The target is leucine-responsive regulatory protein, a bacterial transcription regulator. The binding site spans a helix (L118 to K130), a strand (V137 to F141), the following loop (A142 to R144), and the target's nearby D67 and L68.

Target sequence: MRTLKLDRIDRLLLEALQQDARLTTAELAERVNLSPSPCARRIRRLEQDNLITRYRAELDKERLGLDLTIFVQVRLSQHQDSLVEQFEAAVSEMPEIINCHTISGAFDYLLQVVTADLRGYERWVRRLQKLPMVSSVDSSFAIRAVKENGALPLPAG

The starting design was an 89-residue minibinder that met this site with two helices: VSPPAGLSRAEKIAYARNEVEMLPRQIARLKSLMPQVLQDIADNKEEGSGEAKTNVPIFQNLYRNSERLLAGLKRLYREWVVELARLEA

In silico complex, binder last:
């Protein structure tokens, strides 16, 4: 585990930015009782150190017509390095897959898949099944979102 | 089931009312998908090709997972109805 030291001001800035990344330097400075110049330097350091890795817009899937989210677990028949690399390369080429993790247990991968509807999922799973190393697939509709994209809990300083 | 512990009585009632309002919509959404999965199972069985045969277990498993979720959502709904009545008493 990497050791990371965040002071109180760093934590307040990160908490604020995780809620609203469009806050201006002046607004952030006011929240942490700094003038804008030292506030900007802290934020730049957090960015340069890759603690703040990137800024992204969060979009409404339903308004985009992406009405179906499916969690999919995949088991590979073989775990040779070349086949694992081929599977992961194929995953990279499939825009329907918005998250993919290697996992422990009976399955090798957990995927989060987004499609317009069940027909879109059907087309996608047929493409997945054509991959020669895929041996089993377990899919579940994501229906009730209890919590999504929560802010990361910051360590106490 | 219960609302988060830090809420006032009024906030707990509002939380429970929201669950009671939203769960039927979520149940209806899942119920609308399940017949489509059954149709996909039937179509692939009728087609009978090698590809169709490999797809049948995937859709059967999706349907089975959906049955479990539906039962869970219905149970959750009933529990929230009871909890709301308790909070409003």
């Amino acid at each position: 585990m990497r050791t990371l030291k965040l002071d109180r001001i760093d934590r307040l800035l990160l908490e604020a930015l995780q809620q609203d990344a469009r806050l201006t330097t002046a607004e952030l400075a006011e929240r942490v009782n700094l003038s804008p110049s030292p506030c900007a330097r802290r934020i730049r350091r957090l960015e340069q150190d890759n603690l703040i890795t990137r800024y992204r817009a969060e979009l409404d899937k339903e308004r985009l017509g992406l009405d179906l989210t499916i969690f999919v677990q995949v088991r590979l028949s073989q775990h040779q390095d070349s086949l694992v690399e081929q599977f992961e390369a194929a995953v990279s080429e499939m825009p329907e897959i918005i998250n993919c993790h290697t996992i422990s247990g009976a399955f090798d991968y957990l995927l989060q898949v987004v499609t317009a509807d069940l027909r879109g999922y059907e087309r996608w799973v047929r493409r997945l099944q054509k991959l020669p190393m895929v041996s089993s697939v377990d899919s579940s509709f994501a229906i009730r979102a209890v919590k999504e994209n929560g802010a990361l809990p910051l360590p106490a300083g | 089931v219960s609302p988060p512990a830090g809420l006032s009585r009024a906030e707990k009632i509002a939380y429970a009312r929201n669950e009671v309002e939203m769960l039927p919509r979520q149940i209806a959404r899942l119920k609308s998908l399940m017949p489509q999965v059954l149709q996909d199972i039937a179509d692939n069985k009728e087609e009978g090709s090698g590809e169709a045969k490999t797809n049948v277990p995937i859709f059967q498993n999706l349907y089975r997972n959906s049955e479990r979720l539906l039962a869970g959502l219905k149970r959750l709904y009933r529990e929230w109805v009871v909890e709301l009545a308790r909070l409003e008493a």

Every structure and every effect on binding described here was computed, not measured. Each mutant was compared with the reference, the best design up to that point. Mutations are always in the binder, and residues numbered above 100 always belong to the target.

## Mutant 1: E51→D and N61→H

In the binder's second helix, E51 formed a salt bridge with target R126, and N61 hydrogen-bonded to D138. The mutant scored below the starting design. D51 paired with K130 instead, while H61 only grazed V137, D138 and S139. Either the switch of partner or the poorer fit against the strand could have been responsible.

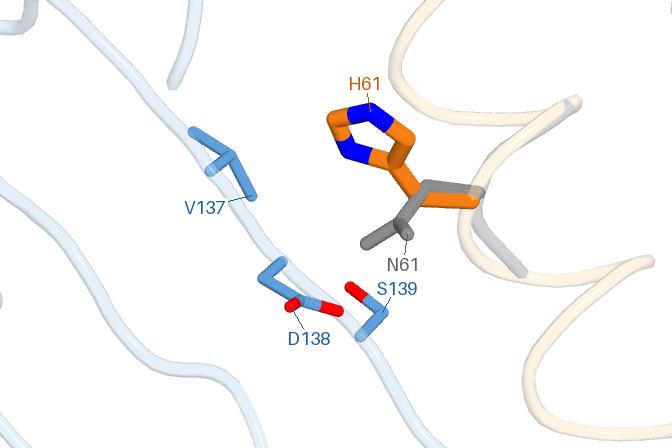
N61→H beside target V137, D138 and S139, with the old side chain gray, the new one orange and target residues blue. Dashes in these pictures mark polar contacts in a single prediction; the text goes by what most predictions agree on, which may be fewer bonds.

## Mutant 2: D40→I and T54→I

D40, in the first helix, sat close to the like-charged target E122, and T54, in the second, made a backbone hydrogen bond to Q129. The modelled interface improved, so both mutations were carried into a new reference.

I40 packed against L118, R119 and E122, and I54 against Q129. Binder D43 gained a salt bridge with R119, though N65 lost its hydrogen bond to S140. Replacing charge repulsion with nonpolar contact plausibly helped, but the two isoleucines were not tested separately.

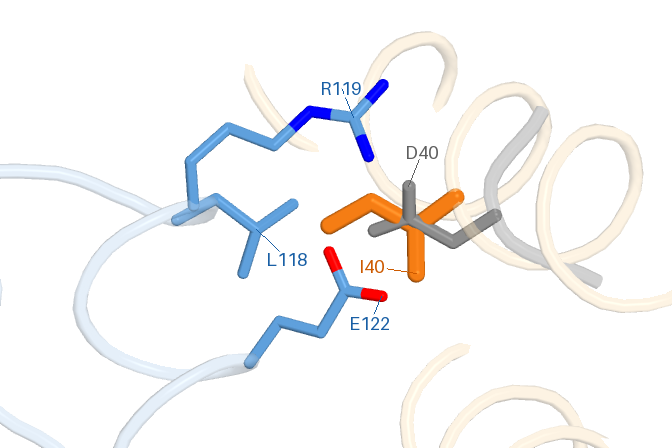
D40→I with target L118, R119 and E122.

## Mutant 3: D43→Q and S66→L

D43 held the new salt bridge to target R119, while S66 hardly reached F141. The calculation strongly disfavored this pair. Q43 kept little contact with R119. L66 did pack on F141, but binder V37 lost that ring, I40 lost R119 and L62 lost S140. Removing the charge may have hurt, and the bulkier leucine may have crowded its neighbors.

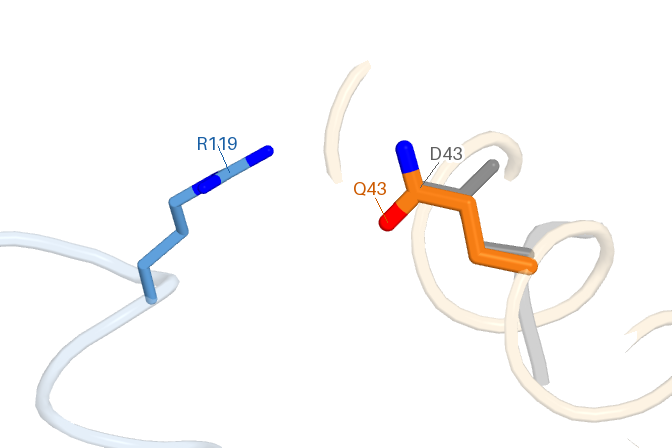
D43→Q with target R119.

## Mutant 4: A52→D and L73→E

A52 lay at the fringe of target R126, and L73 rested against R144. The modelled interface deteriorated. D52 formed a salt bridge with R126, but binder E51 lost its bridges to R126 and K130, so the new acid seemed merely to displace an existing one. E73 found no stable partner, suggesting that this position suited packing against the arginine's side chain better than pairing with its charge.

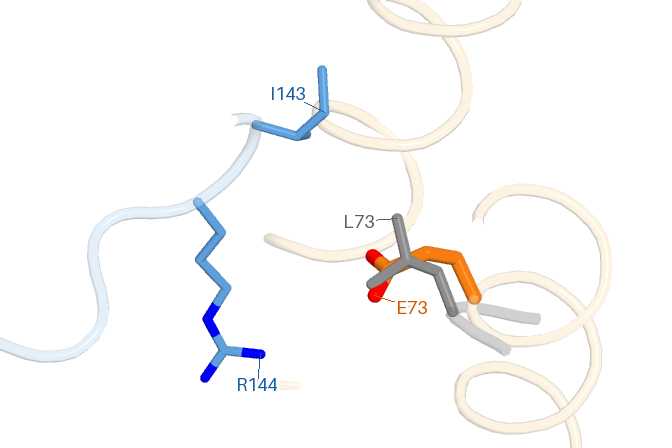
L73→E with target I143 and R144.

## Mutant 5: N61→E and L69→F

N61 hydrogen-bonded to target D138, and L69 packed against I143 in the loop. The mutant scored about level with the reference. E61 made no lasting contact, as might be expected of an acid facing another, while F69 stayed on I143. Binder Q26 gained I143, but N65 lost its bond to D138, and E19 and L73 lost R144. The contacts do not explain why these losses cost so little.

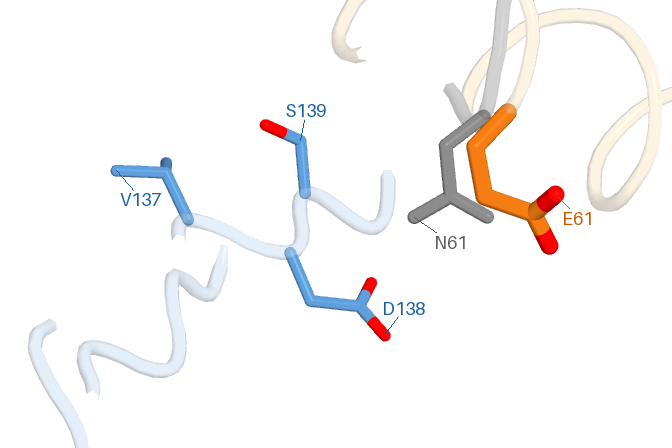
N61→E with target V137, D138 and S139.

## Mutant 6: R29→Y and D43→E

R29, in the first helix, hydrogen-bonded to the backbone of target D67, and D43 paired with R119. The calculation showed no real preference. Y29 kept the backbone bond and added packing on I143. E43 kept the salt bridge but came near the like-charged E122, and binder I40 lost R119. Both replacements preserved the original interaction, probably leaving small gains and losses to cancel.

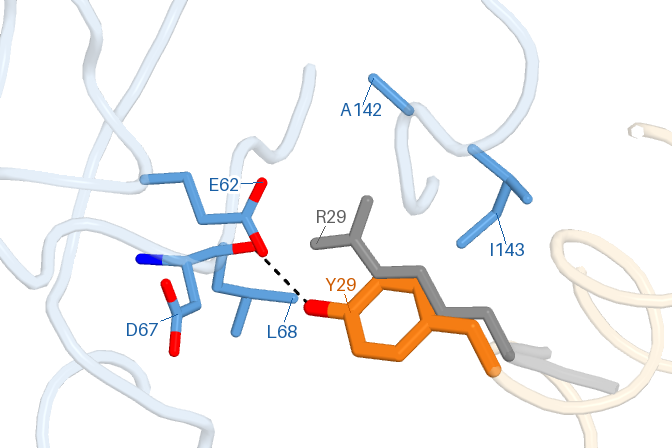
R29→Y with target E62, D67, L68, A142 and I143.

## Mutant 7: E47→D and L62→I

E47 formed a salt bridge with target R126, and L62 lay across strand residues S139, S140 and F141. This mutant scored far below the reference. The shorter D47 scarcely reached R126, and I62 retained S139 and F141 but lost S140. Isoleucine branches closer to the backbone than leucine, so shape may have mattered at 62, as reach may have at 47.

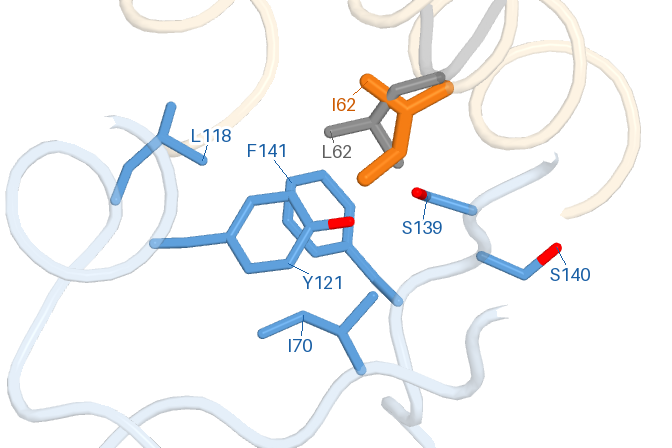
L62→I with target I70, L118, Y121, S139, S140 and F141.

## Mutant 8: E51→D and F59→Y

E51 bridged target R126 and K130, while F59 packed against Y121, E122 and V125 on the target helix. The modelled interface was essentially as good as before. D51 only brushed K130, but Y59 kept all three partners. Binder N55 took over Q129 from I54, and L62 gained Y121. The E51 bridges thus looked dispensable here, unless the new contacts compensated.

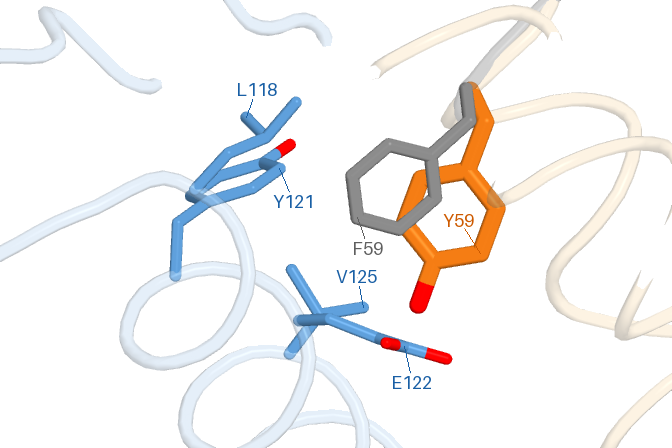
F59→Y with target L118, Y121, E122 and V125.

## Mutant 9: F59→V and L62→I

F59 covered the target helix at Y121, E122 and V125, and neighboring L62 covered the strand from S139 to F141. The pair was computed to be highly unfavorable. V59 had no persistent contact, and I62 touched Y121, S139 and F141 but again missed S140. Binder N44 and E47 also lost their interactions with R126. Valine was probably too small to replace the ring, although I62 may have contributed.

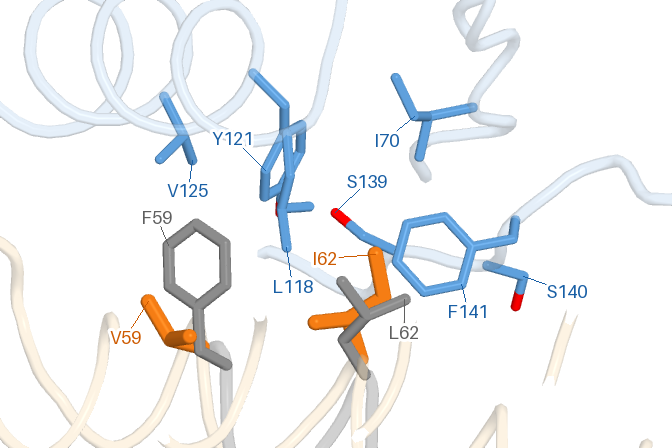
L62→I and F59→V with target I70, L118, Y121, V125, S139, S140 and F141.

## Mutant 10: Q36→E and F59→Y

Q36, in the first helix, made only glancing contact with target L118, whereas F59 sat against Y121, E122 and V125. The calculation rated the mutant much like the reference. E36 remained peripheral, and Y59 again preserved the ring's contacts. Together with mutant 8, this suggested that either aromatic residue could serve at 59.

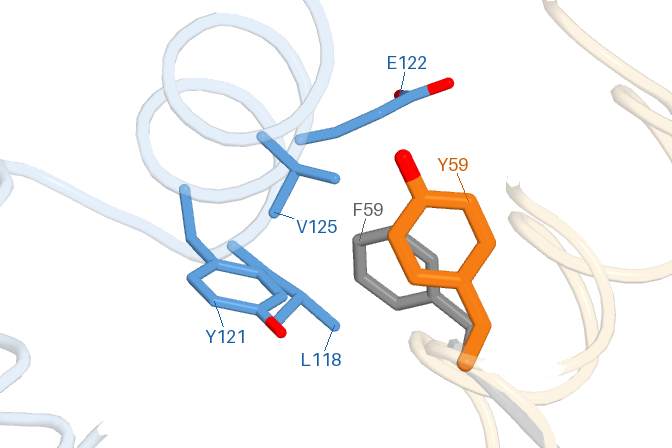
F59→Y with target L118, Y121, E122 and V125.

## Mutant 11: F59→V and L62→Q

These mutations replaced the ring lying on target Y121, E122 and V125 and the leucine lying on S139 to F141. The modelled interface deteriorated sharply. No reliable binding arrangement emerged, so new contacts could not be assigned. Shrinking one central side chain while making the other polar likely removed too much of the hydrophobic core.

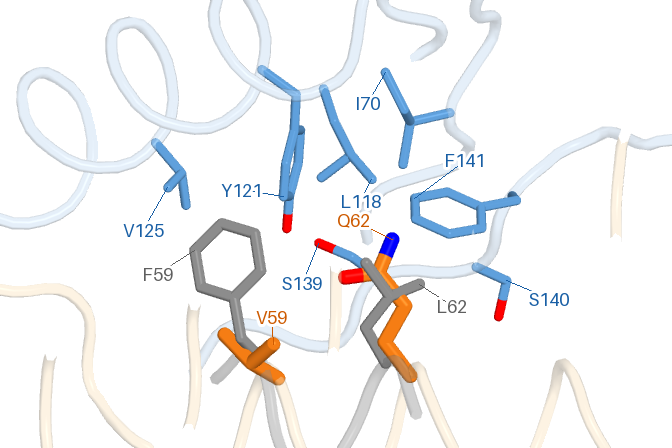
L62→Q and F59→V with target I70, L118, Y121, V125, S139, S140 and F141.

## Mutant 12: E47→D and L62→R

E47 paired with target R126, and L62 contacted S139, S140 and F141. The result was heavily disfavored by the calculation, which could not place the binder with any certainty. A long, charged arginine was probably ill suited to the space beside F141, though the shortened acid at 47 could share the blame.

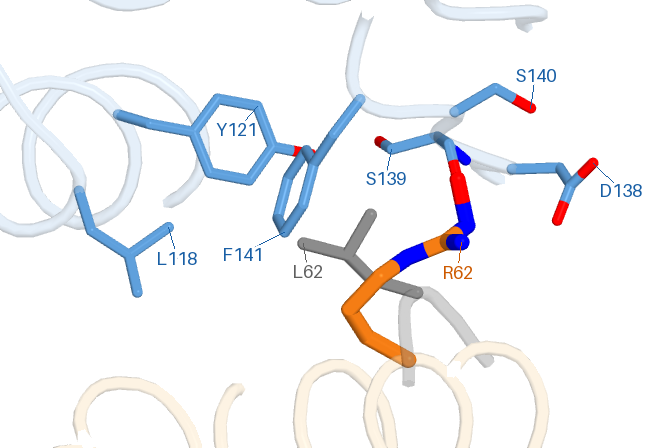
L62→R with target L118, Y121, D138, S139, S140 and F141.

## Mutant 13: V37→L and L76→Y

V37, in the first helix, packed against target L118 and F141, and L76, in the second, against R144. The mutant scored below the reference. Both larger residues kept the same partners, and binder Q26 gained a hydrogen bond to R144. The contacts offer no explanation, although the extra bulk may have fitted poorly.

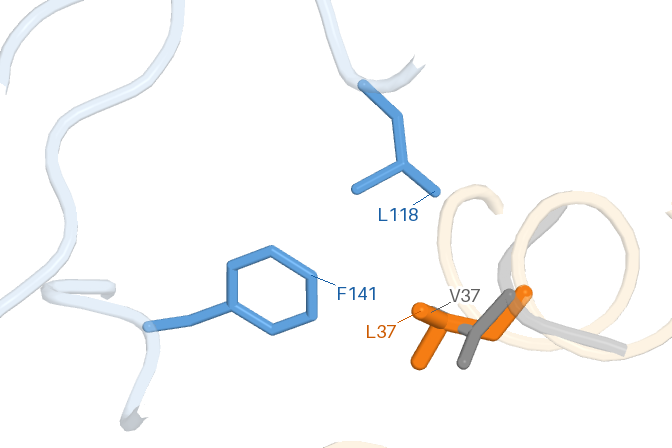
V37→L with target L118 and F141.

## Mutant 14: F59→V and L76→K

F59 rested on target Y121, E122 and V125, and L76 on R144. The calculation put this mutant far behind the reference. Neither new residue held a contact, and binder N44 lost its hydrogen bonds to E122 and R126. Lysine may have been repelled by R144. Still, all three mutants containing V59 had fared very poorly, pointing to a need for the ring.

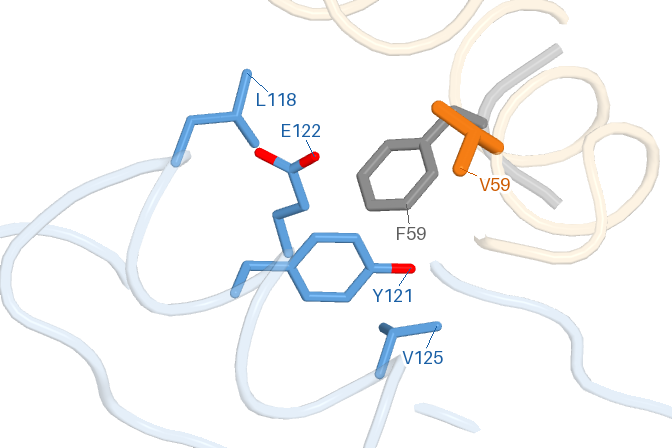
F59→V with target L118, Y121, E122 and V125.

## Mutant 15: Q26→N and P35→G

In the first helix, Q26 packed against target R144, while P35 had no regular target contact. The pair was computed to be favorable, and both mutations entered the reference. N26 touched I143 as well as R144, and G35 stayed out of contact. The shorter amide may have fitted the loop better, or removing proline may have relaxed the helix. The two effects could not be separated.

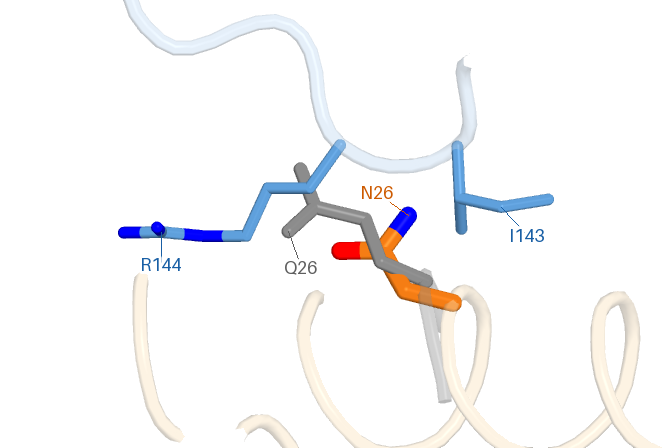
Q26→N with target I143 and R144.

## Mutant 16: E47→K and L73→M

E47 formed its salt bridge with target R126, and L73 packed against R144. The modelled interface deteriorated. K47 had no stable partner, consistent with a positive charge facing an arginine. M73 shifted to I143, and binder L76 also lost R144, so weaker packing on that residue may have added to the cost.

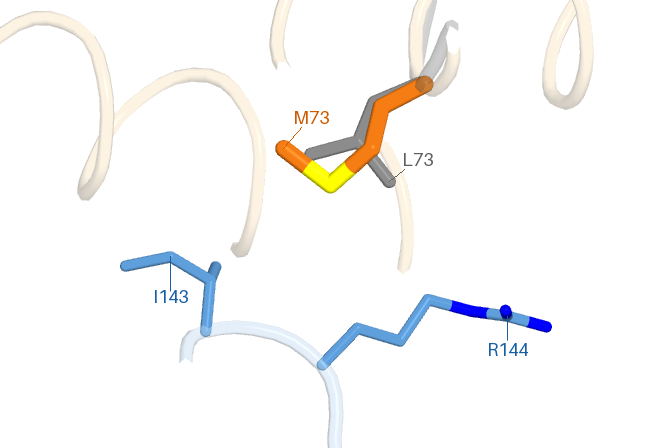
L73→M with target I143 and R144.

## The overall best design

Mutant 15 was the best, combining D40→I, T54→I, Q26→N and P35→G. It scored far above the starting design, with a confidently predicted interface.

Final sequence: VSPPAGLSRAEKIAYARNEVEMLPRNIARLKSLMGQVLQIIADNKEEGSGEAKINVPIFQNLYRNSERLLAGLKRLYREWVVELARLEA

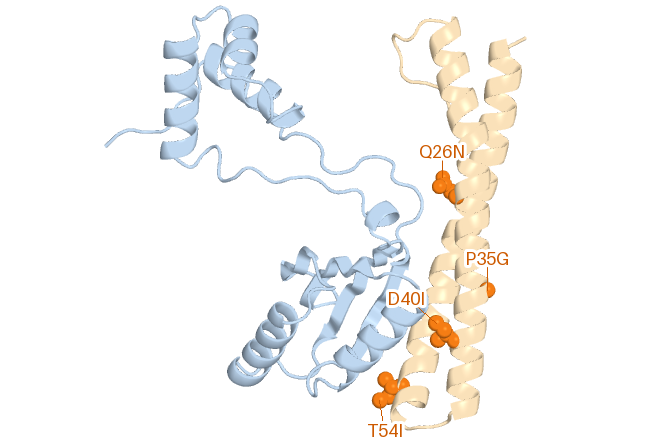
The final complex, with the target pale blue, the binder pale orange and side chains that differ from the start as orange spheres.

Because mutations came in pairs, the lessons for individual positions are inferences. The predictions favored a hydrophobic center: an aromatic residue at binder position 59 against target Y121, E122 and V125, and leucine at 62 against S139 to F141. Binder L33, V37 and I58 surrounded it, and the favored isoleucines at 40 and 54 extended the packing along the target helix.

At the edges, the calculation preferred an acid at binder position 43 for target R119 and a full-length glutamate at 47 for R126, while the bonds from E51 and N61 seemed more expendable. The target's I143 and R144 were covered by binder L23, N26, L30, L69, L73 and L76, with E19 supplying a salt bridge.

On these predictions, the changes to avoid are a small residue at 59, a β-branched, polar or charged one at 62, and a shortened or positive one at 47. Mutants with charges at 73 or 76, or more bulk at 37, 66 or 76, were also disfavored, as was keeping the original acid at 40 and threonine at 54.